Student: The target is a TIGR02301 family protein from Sphingomonadales, possibly just one domain of it: MSLKSMVALAGLGAALLAAPGTAPAQLFVTDPVVVSGPIEATDELAGLPLPGATPVENRAHLLWNLRAGLNVAALQCQFSPSLRTVDNYNTLINQHARELAAAYTALQGYFRRAGARAPGGNFDRYSTITYQEFSTMRSQFAFCQTAARIGKEALFTRRGELTNLAAARMRELRSSLLPMVDRYAFDRQPVILSPIVLGAPARRDCSQLRGRDRRDCERAN

The starting nanobody is: QVQLVESGGGLVQAGGSLKVSCAASGRILGLLDVAWFRQAPGKEREFVSGISMEGRTKYADSVKGRFTISRDNTKNTVSLQMDSLKPEDTAVYYCAAGLGWYLLIRGLRGRHYWGQGTQVTVSS

Modelled complex:
């Protein structure tokens, strides 16, 4: 273990010290955190609670909520046409029409049986609230990318299996609605629009501001 | 941005028929619940008819049996066939579309898209 080992370590050490200039770029190119993992149809992540729902009705609820989220994305993500959210949604609702119709029928049965005790009091209010949950986004970028990926995946899902996709992907879809805080609340670019650095390569220096002005400056970063 | 365009308005004699249509930019109208509203001079805008994404229909009492709302899957349009027209049907007819049937058919605030309207005039 001689002088030759010391030369190799010195070379590696110098390379590690040359990285500080990339931090702002790494912030802007880092993908949002999307939490993965399957859920059961009775999970609170599926949507509004359905007291007294049967297993069939809980699975219909899960599928209905996936469809609602992908529908909202088709309307809200049109600013990025390369995500193809509209075309994929139109295709998937035709491809999976039988399974979707069965889910709708099961939910109608639940709301007829449960009456005023059901969430929202009736199916129309339940559906409206469900759409509003997906429309109240704090990070449109993450939602649009995630929904586009799931909508495309639905096109390669066998007929009769769309509810299984919903179980596999609902956690990802719901978590994409939450803001990702990476230093100063900047959002990411859509995946298909090449991940350019959003927000400028340098952040404003807020340390010279005081009170509300500083808070506003930091919020804008 | 969704843009809605109404067409098919005009002048017709009482007892006549007219068809108004609603089209959207892009292939998105089938993704939306759609409703027709009308506004006569000096009156508030009122609900006329609606059709949900699932095909459920609703009609105001004043038009039941005379008006028929429909979707055309191949043309991405929603149409309102108006038969047995009366002078009191004279109004500007507006297409509205959105997600959330409950809010839409009640004309309540929500994420709705509105057309600019088409004039329907029924002479006596």
């Amino acid at each position: 273990m001689s002088l030759k080992s010391m030369v190799a370590l010195a070379g590696l050490g110098a390379a590690l010290l040359a990285a500080p200039g990339t931090a702002p770029a790494q912030l802007f190119v880092t993908d949002p955190v999307v939490v993965s993992g399957p859920i059961e149809a009775t999970d609170e992540l599926a949507g509004l609670p359905l007291p007294g729902a049967t297993p069939v009705e809980n699975r219909a609820h899960l599928l209905w909520n996936l469809r609602a989220g992908l529908n909202v994305a088709a309307l809200q993500c049109q600013f990025s046409p390369s995500l193809r959210t509209v075309d994929n949604y139109n295709t998937l609702i035709n491809q999976h029409a039988r399974e979707l119709a069965a889910a709708y029928t099961a939910l109608q049965g639940y709301f007829r049986r449960a009456g005023a005790r059901a969430p929202g009091g009736n199916f129309d209010r339940y559906s409206t609230i469900t759409y509003q949950e997906f429309s109240t986004m704090r990070s449109q970028f993450a939602f649009c990318q995630t929904a586009a990926r799931i909508g495309k995946e639905a096109l390669f899902t066998r007929r009769g299996e769309l509810t299984n996709l919903a179980a596999a992907r609902m956690r990802e879809l719901r978590s994409s609605l939450l803001p990702m805080v990476d230093r100063y609340a900047f959002d990411r670019q859509p995946v298909i629009l090449s991940p350019i650095v959003l927000g400028a390569p340098a952040r404003r220096d807020c340390s010279q501001l005081r009170g509300r002005d500083r808070r506003d400056c930091e919020r804008a970063n | 941005q969704v843009q809605l365009v109404e067409s098919g308005g005009g002048l017709v004699q009482a007892g006549g028929s007219l068809k108004v249509s609603c089209a959207a930019s892009g292939r998105i109208l089938g993704l939306l619940d759609v409703a027709w509203f009308r506004q006569a001079p000096g009156k508030e805008r009122e609900f006329v008819s609606g059709i949900s994404m699932e095909g459920r229909t609703k009609y105001a009492d004043s038009v039941k049996g005379r008006f028929t709302i429909s979707r055309d899957n191949t043309k991405n349009t929603v149409s309102l066939q108006m038969d047995s027209l009366k002078p009191e049907d004279t109004a500007v007819y507006y297409c509205a579309a959105g997600l959330g049937w409950y809010l839409l058919i009640r004309g309540l605030r929500g994420r709705h898209y509105w057309g600019q309207g088409t004039q329907v005039t029924v002479s006596s």

Tutor: Every structure here is modelled, and the effect of each edit is inferred from how a prediction rates the interface, so nothing is measured.

Student: Numbering sequentially along each chain, what does I105L do to the binder?

Tutor: It is predicted to be neutral. Neither Ile105 nor the leucine replacing it in CDR3 makes steady contact with the target, so this similar hydrophobic side chain has little to change. The binder's Trp101 gains a hydrogen bond to the target's Asp124, but the starting design remains the baseline.

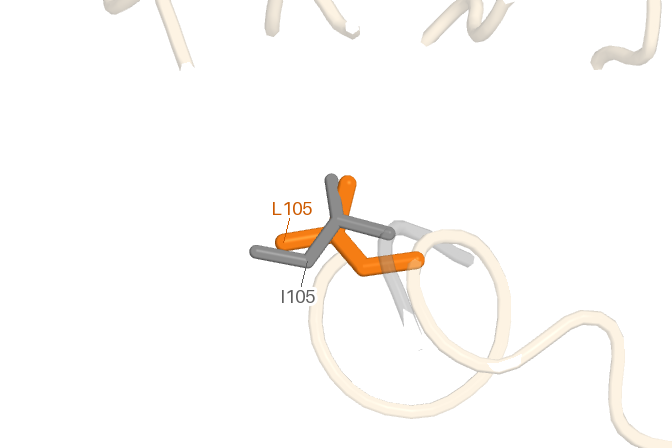
The I105L site has no target residue near enough to draw; close-ups show old side chains in gray, new ones in orange and target residues in blue. These views use one predicted model apiece and draw its polar contacts as dashes; the discussion ignores those that don't recur across predictions.

Student: What about R27M together with Y102A?

Tutor: That mutant ranks lower and is dropped. In the baseline, Arg27 in CDR1 makes a backbone hydrogen bond to the target's Asn90, while Tyr102 in CDR3 rests against its Asp124 and Arg125. The mutant cannot be placed reliably, so its contacts are unknown. Losing the broad tyrosine ring is a plausible cause, but either edit could be responsible.

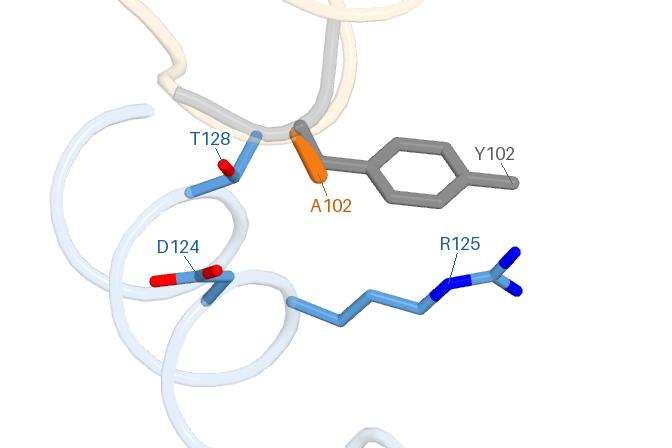
Y102A is shown with the target's Asp124, Arg125 and Thr128.

Student: How do M53E and R56Y fare as a pair in CDR2?

Tutor: They are predicted to destabilize the complex, so the baseline stands. Met53 lies against the target's Tyr131, and Arg56 forms a hydrogen bond to its Tyr104 and a salt bridge with its Asp124. The edits make a hydrophobic residue acidic and remove the positive charge facing that aspartate. Either might hurt, but the mutant's placement is too uncertain to say more.

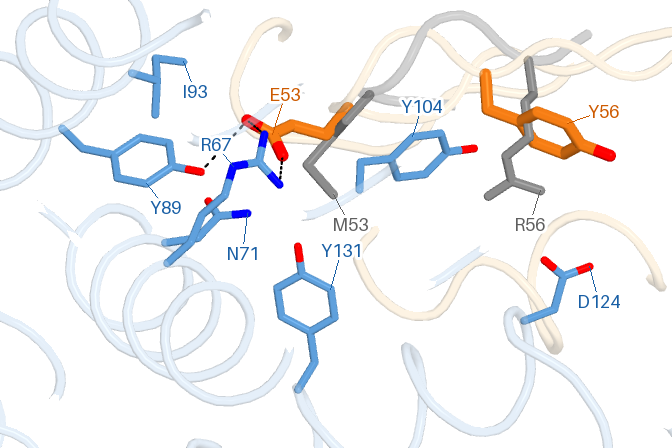
M53E and R56Y appear among target residues including Tyr104, Asp124 and Tyr131.

Student: And V34M in CDR1?

Tutor: It is predicted to be tolerated, without earning a place in the baseline. Neither valine nor methionine here engages the target consistently. Elsewhere, the binder's Trp101 picks up a hydrogen bond to the target's Asp124, and its Ile28 loses contact with the target's Leu75, with little net effect.

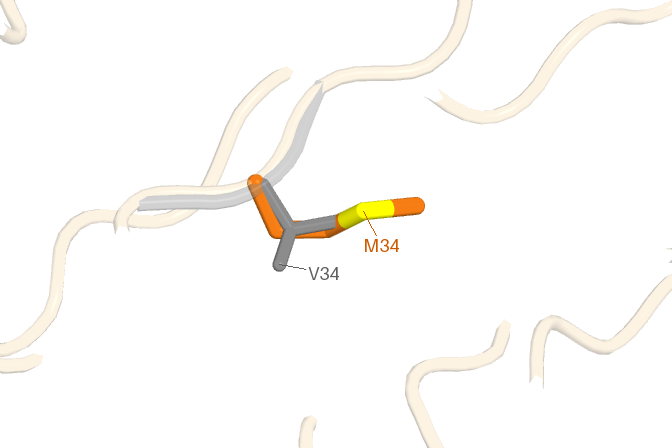
V34M is shown with the old binder laid onto the new pose and no target residue close enough to draw.

Student: What happens with L103Q?

Tutor: The ranking hardly moves, and leucine stays. Leu103 in CDR3 leans on the target's Thr128, whereas the polar glutamine finds no lasting partner. The binder also shifts, and its Leu99 loses contact with the target's Asn71. This suggests that the packing at position 103 is dispensable.

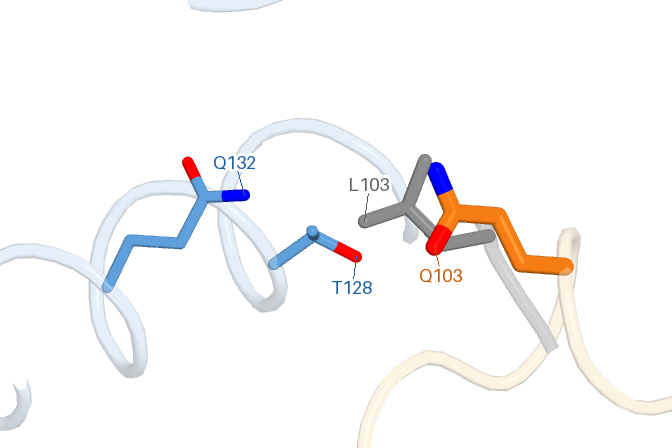
L103Q is shown beside the target's Thr128 and Gln132.

Student: How about W101H in the same loop?

Tutor: It comes out level with the baseline and is not kept. Trp101 sits against the target's Asp124. In a shifted pose, the smaller histidine touches Phe123, Asp124 and Ser127 and makes a backbone hydrogen bond to Thr128. The binder's Tyr102 leaves Asp124 and Arg125 for Thr128, its Leu103 lets go of Thr128, and its Ile105 reaches Asp124. The loop seems to have more than one comparable way to lie on this helix.

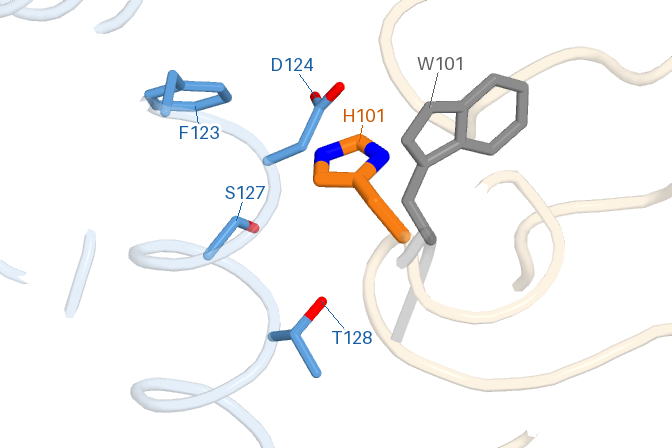
W101H is shown near the target's Phe123, Asp124, Ser127 and Thr128, with the old binder laid onto the new pose.

Student: What does the charge reversal K58E do?

Tutor: It is predicted to be beneficial, and this mutant becomes the baseline. Neither the lysine nor the glutamate at this CDR2 position has a steady partner on the target, so contacts don't explain the gain. Longer-range electrostatics or an effect on the loop's shape are only possibilities.

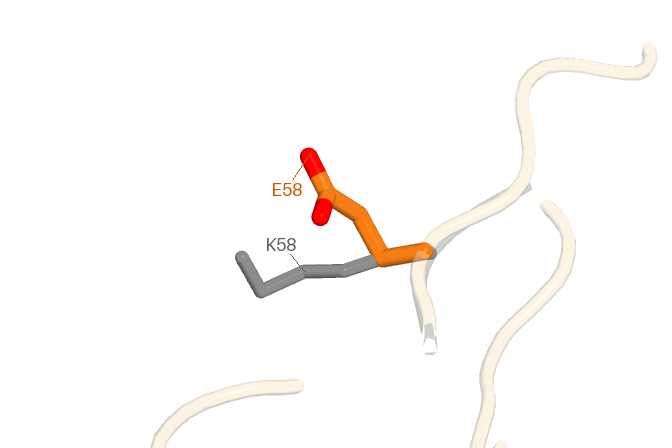
The K58E site is shown with no target residue close enough to draw.

Student: On that background, what about R111K?

Tutor: The prediction is essentially unchanged, so the baseline keeps arginine. By now Arg111 in CDR3 only grazes the target's Gln76, and lysine does the same. Exchanging one long, positive side chain for another at so faint a contact appears to matter little.

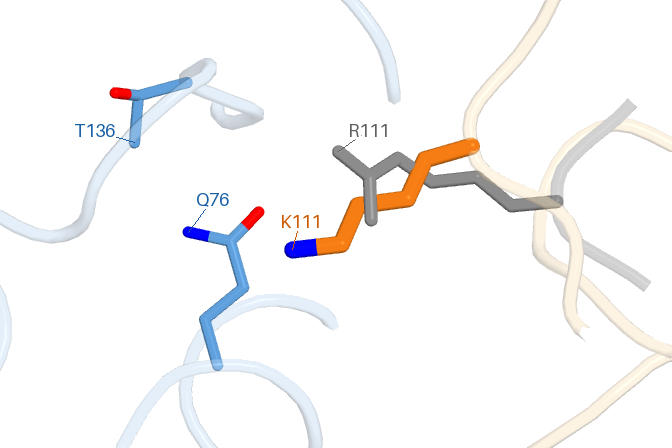
R111K is shown with the target's Gln76 and Thr136.

Student: And if S52N and R111K are made together?

Tutor: The pair comes out ahead, and both edits enter the baseline. Ser52 in CDR2 has no regular contact, while the longer asparagine just reaches the target's Tyr104. Lys111 still only brushes the target's Gln76, and the binder's Tyr102 gains a backbone hydrogen bond to the target's Thr128. Since R111K alone is neutral, S52N probably makes the difference, though it may need the lysine alongside it.

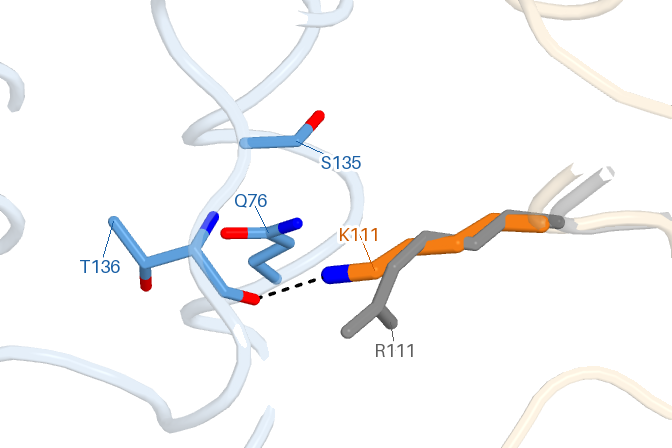
R111K is shown in the double mutant, near the target's Gln76, Ser135 and Thr136.

Student: What is the effect of I28K?

Tutor: It is predicted to be severely damaging and is discarded. Ile28 in CDR1 nestles against the target's Leu75 and Val86, both hydrophobic. With lysine, the prediction finds no convincing arrangement for the complex. The likely reason is that a charged group is costly to bury against a patch that offers it no partner.

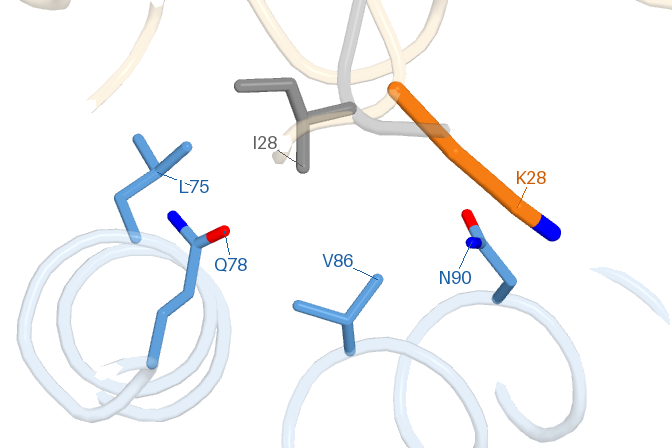
I28K is shown near the target's Leu75, Gln78, Val86 and Asn90, with the mutant laid onto the earlier design's pose.

Student: How does L31H with E54M turn out?

Tutor: It ranks far lower, leaving the baseline as it is. Leu31 in CDR1 makes a backbone hydrogen bond to the target's Asn71 and fits against its Leu75 and Tyr89. Histidine retains the bond and Tyr89 but loses Leu75. In CDR2, Met54 touches the target's Tyr104 just as Glu54 does, though without the negative charge. A polar ring may suit the Leu75 patch poorly, but the two edits cannot be separated.

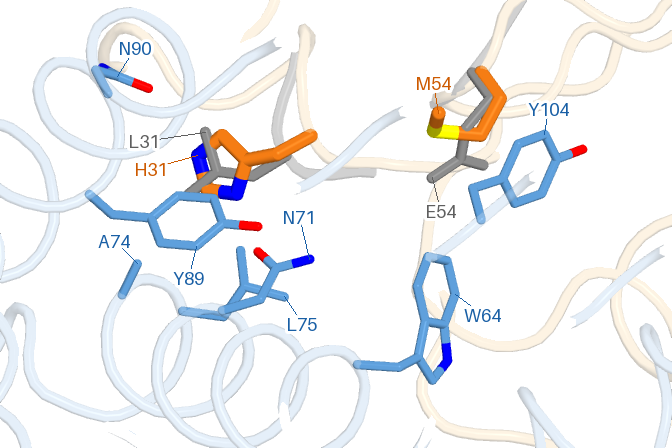
L31H and E54M are shown among target residues including Asn71, Leu75, Tyr89 and Tyr104.

Student: What about L31M by itself?

Tutor: That edit is predicted to stabilize the complex and is carried forward. Methionine preserves leucine's backbone bond to Asn71 and its contacts with Leu75 and Tyr89, and it also reaches the target's Ala74 as the pose adjusts. A longer, flexible side chain that is still hydrophobic probably follows this surface more closely.

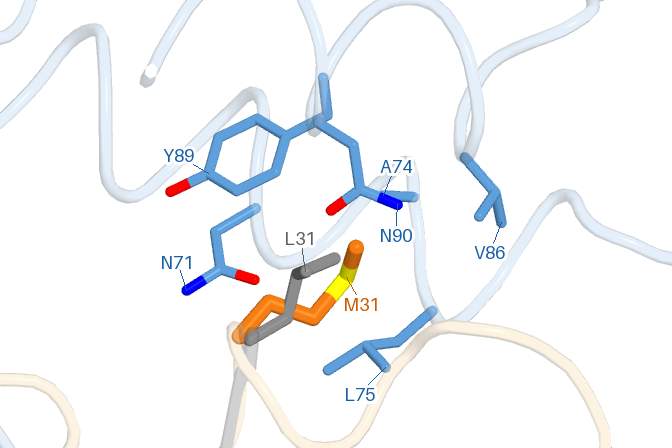
L31M is shown with target residues including Asn71, Ala74, Leu75 and Tyr89, the old binder laid onto the new pose.

Student: What comes of combining R56G and L108F?

Tutor: The combination is predicted to be strongly deleterious and is set aside. Glycine removes Arg56's salt bridge with the target's Asp124, offers no stable contact in return, and may loosen CDR2. In CDR3, Leu108 has no consistent partner, and phenylalanine merely skims the target's Gln132. The lost charge pair is the more obvious suspect, although the added bulk at 108 could contribute.

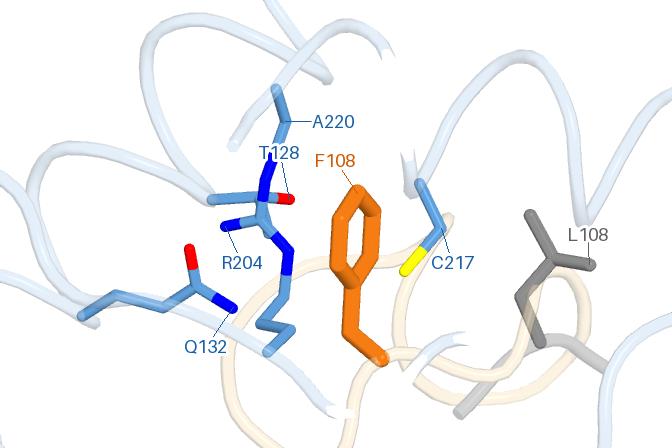
L108F is shown with target residues including Thr128 and Gln132.

Student: What does adding a side chain with G100L do?

Tutor: It is predicted to be neutral, so glycine remains. Gly100 in CDR3 scarcely meets the target's Thr128 and Tyr131, whereas leucine presses against both and against Gln132. As the pose shifts, the binder's Glu54 gains a salt bridge with the target's Arg67 and its Trp101 a hydrogen bond to Asp124, but its Leu99 loses Asn71. There is room here, yet the extra contacts bring no predicted advantage.

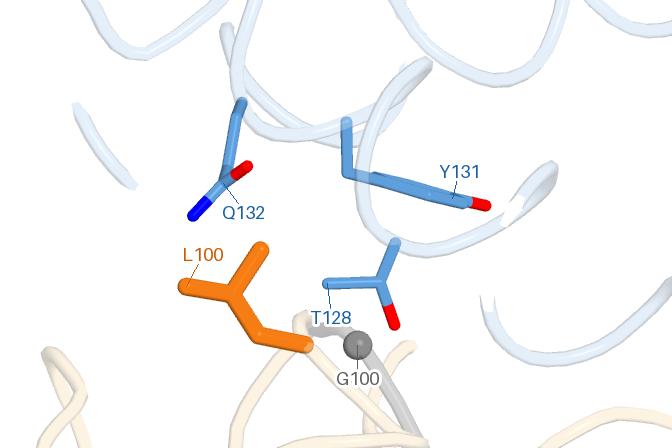
G100L is shown against the target's Thr128, Tyr131 and Gln132.

Student: And M31F along with L108G?

Tutor: This mutant falls far behind in the prediction and is not adopted. Phenylalanine keeps methionine's contacts and adds packing against the target's Asn71, Val86 and Asn90. However, the binder moves, and its Tyr102 comes away from the target's Asp124. Position 108 has no steady contact before or after. The rigid ring may crowd the site, or glycine may make CDR3 too flexible, and this pairing cannot tell us which.

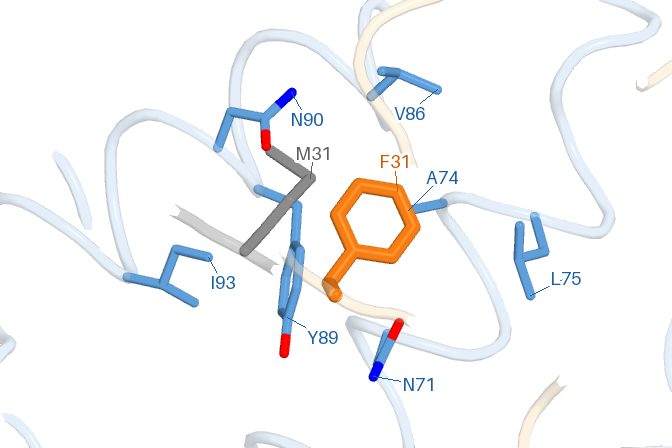
M31F is shown among target residues including Asn71, Ala74, Leu75, Val86, Tyr89 and Asn90.

Student: What about L99I?

Tutor: It ranks lower, so leucine is retained. Leu99 in CDR3 fits against the target's Asn71, Val72, Leu75 and Tyr131. With isoleucine the pose shifts, and only Leu75 and Tyr131 remain in contact. The two side chains are the same size, but isoleucine branches closer to the backbone, which probably spoils the fit.

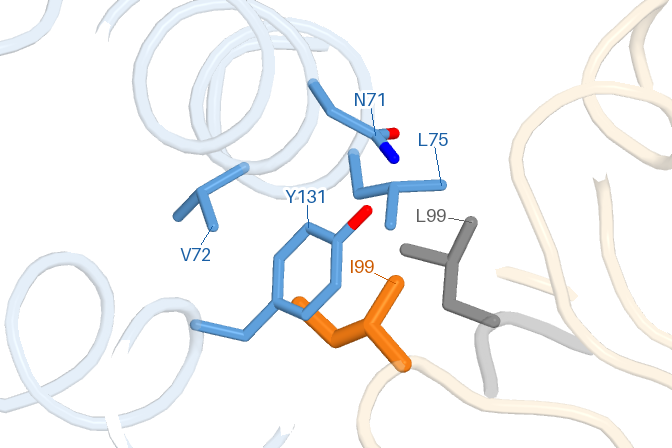
L99I is shown with the target's Asn71, Val72, Leu75 and Tyr131.

Student: Which design is best overall?

Tutor: The one carrying L31M, S52N, K58E and R111K, which ranks far higher than the start and has a confidently predicted interface. Its sequence is: QVQLVESGGGLVQAGGSLKVSCAASGRILGMLDVAWFRQAPGKEREFVSGINMEGRTEYADSVKGRFTISRDNTKNTVSLQMDSLKPEDTAVYYCAAGLGWYLLIRGLRGKHYWGQGTQVTVSS

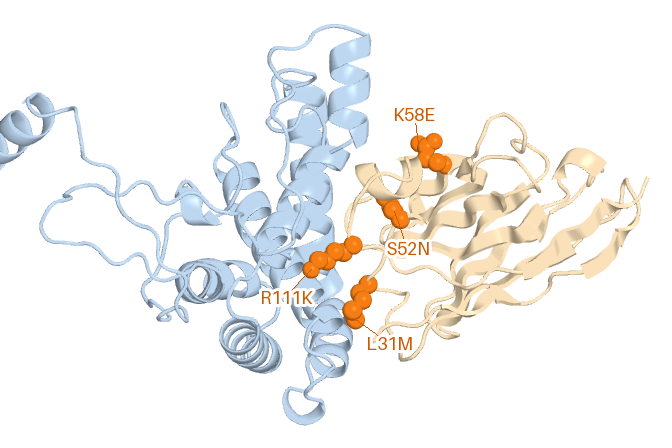
The whole final complex is shown with the target in pale blue, the binder in pale orange and the side chains that differ from the start as orange spheres.

Student: So what does this target want from a binder?

Tutor: The predictions favor well-fitted hydrophobic side chains around the target's Leu75. On the binder, that means isoleucine at 28, flexible methionine at 31 and leucine at 99, with Leu32 alongside. Backbone hydrogen bonds from binder positions 27 and 31 to the target's Asn90 and Asn71 accompany this packing.

Across the site, the best design sets Met53 against the target's Tyr131, Glu54 against Tyr104 and a positive Arg56 against Asp124. Its aromatic Trp101 and Tyr102 lie on the helix bearing Asp124 and make backbone bonds to Thr128. Keeping 53, 54, 56 and 102 is prudent, though the evidence comes only from paired edits. Glutamate at 58 is favored, and probably asparagine at 52, while binder positions 34, 100, 101, 103, 105 and 111 each tolerate the substitution tried.

The predictions argue against lysine at 28 and isoleucine at 99 and, less certainly, against a ring at 31, losing the charge at 56 or disturbing Leu108. Avoid adding bulk just to make more contacts, since shape and chemistry appear to matter more here.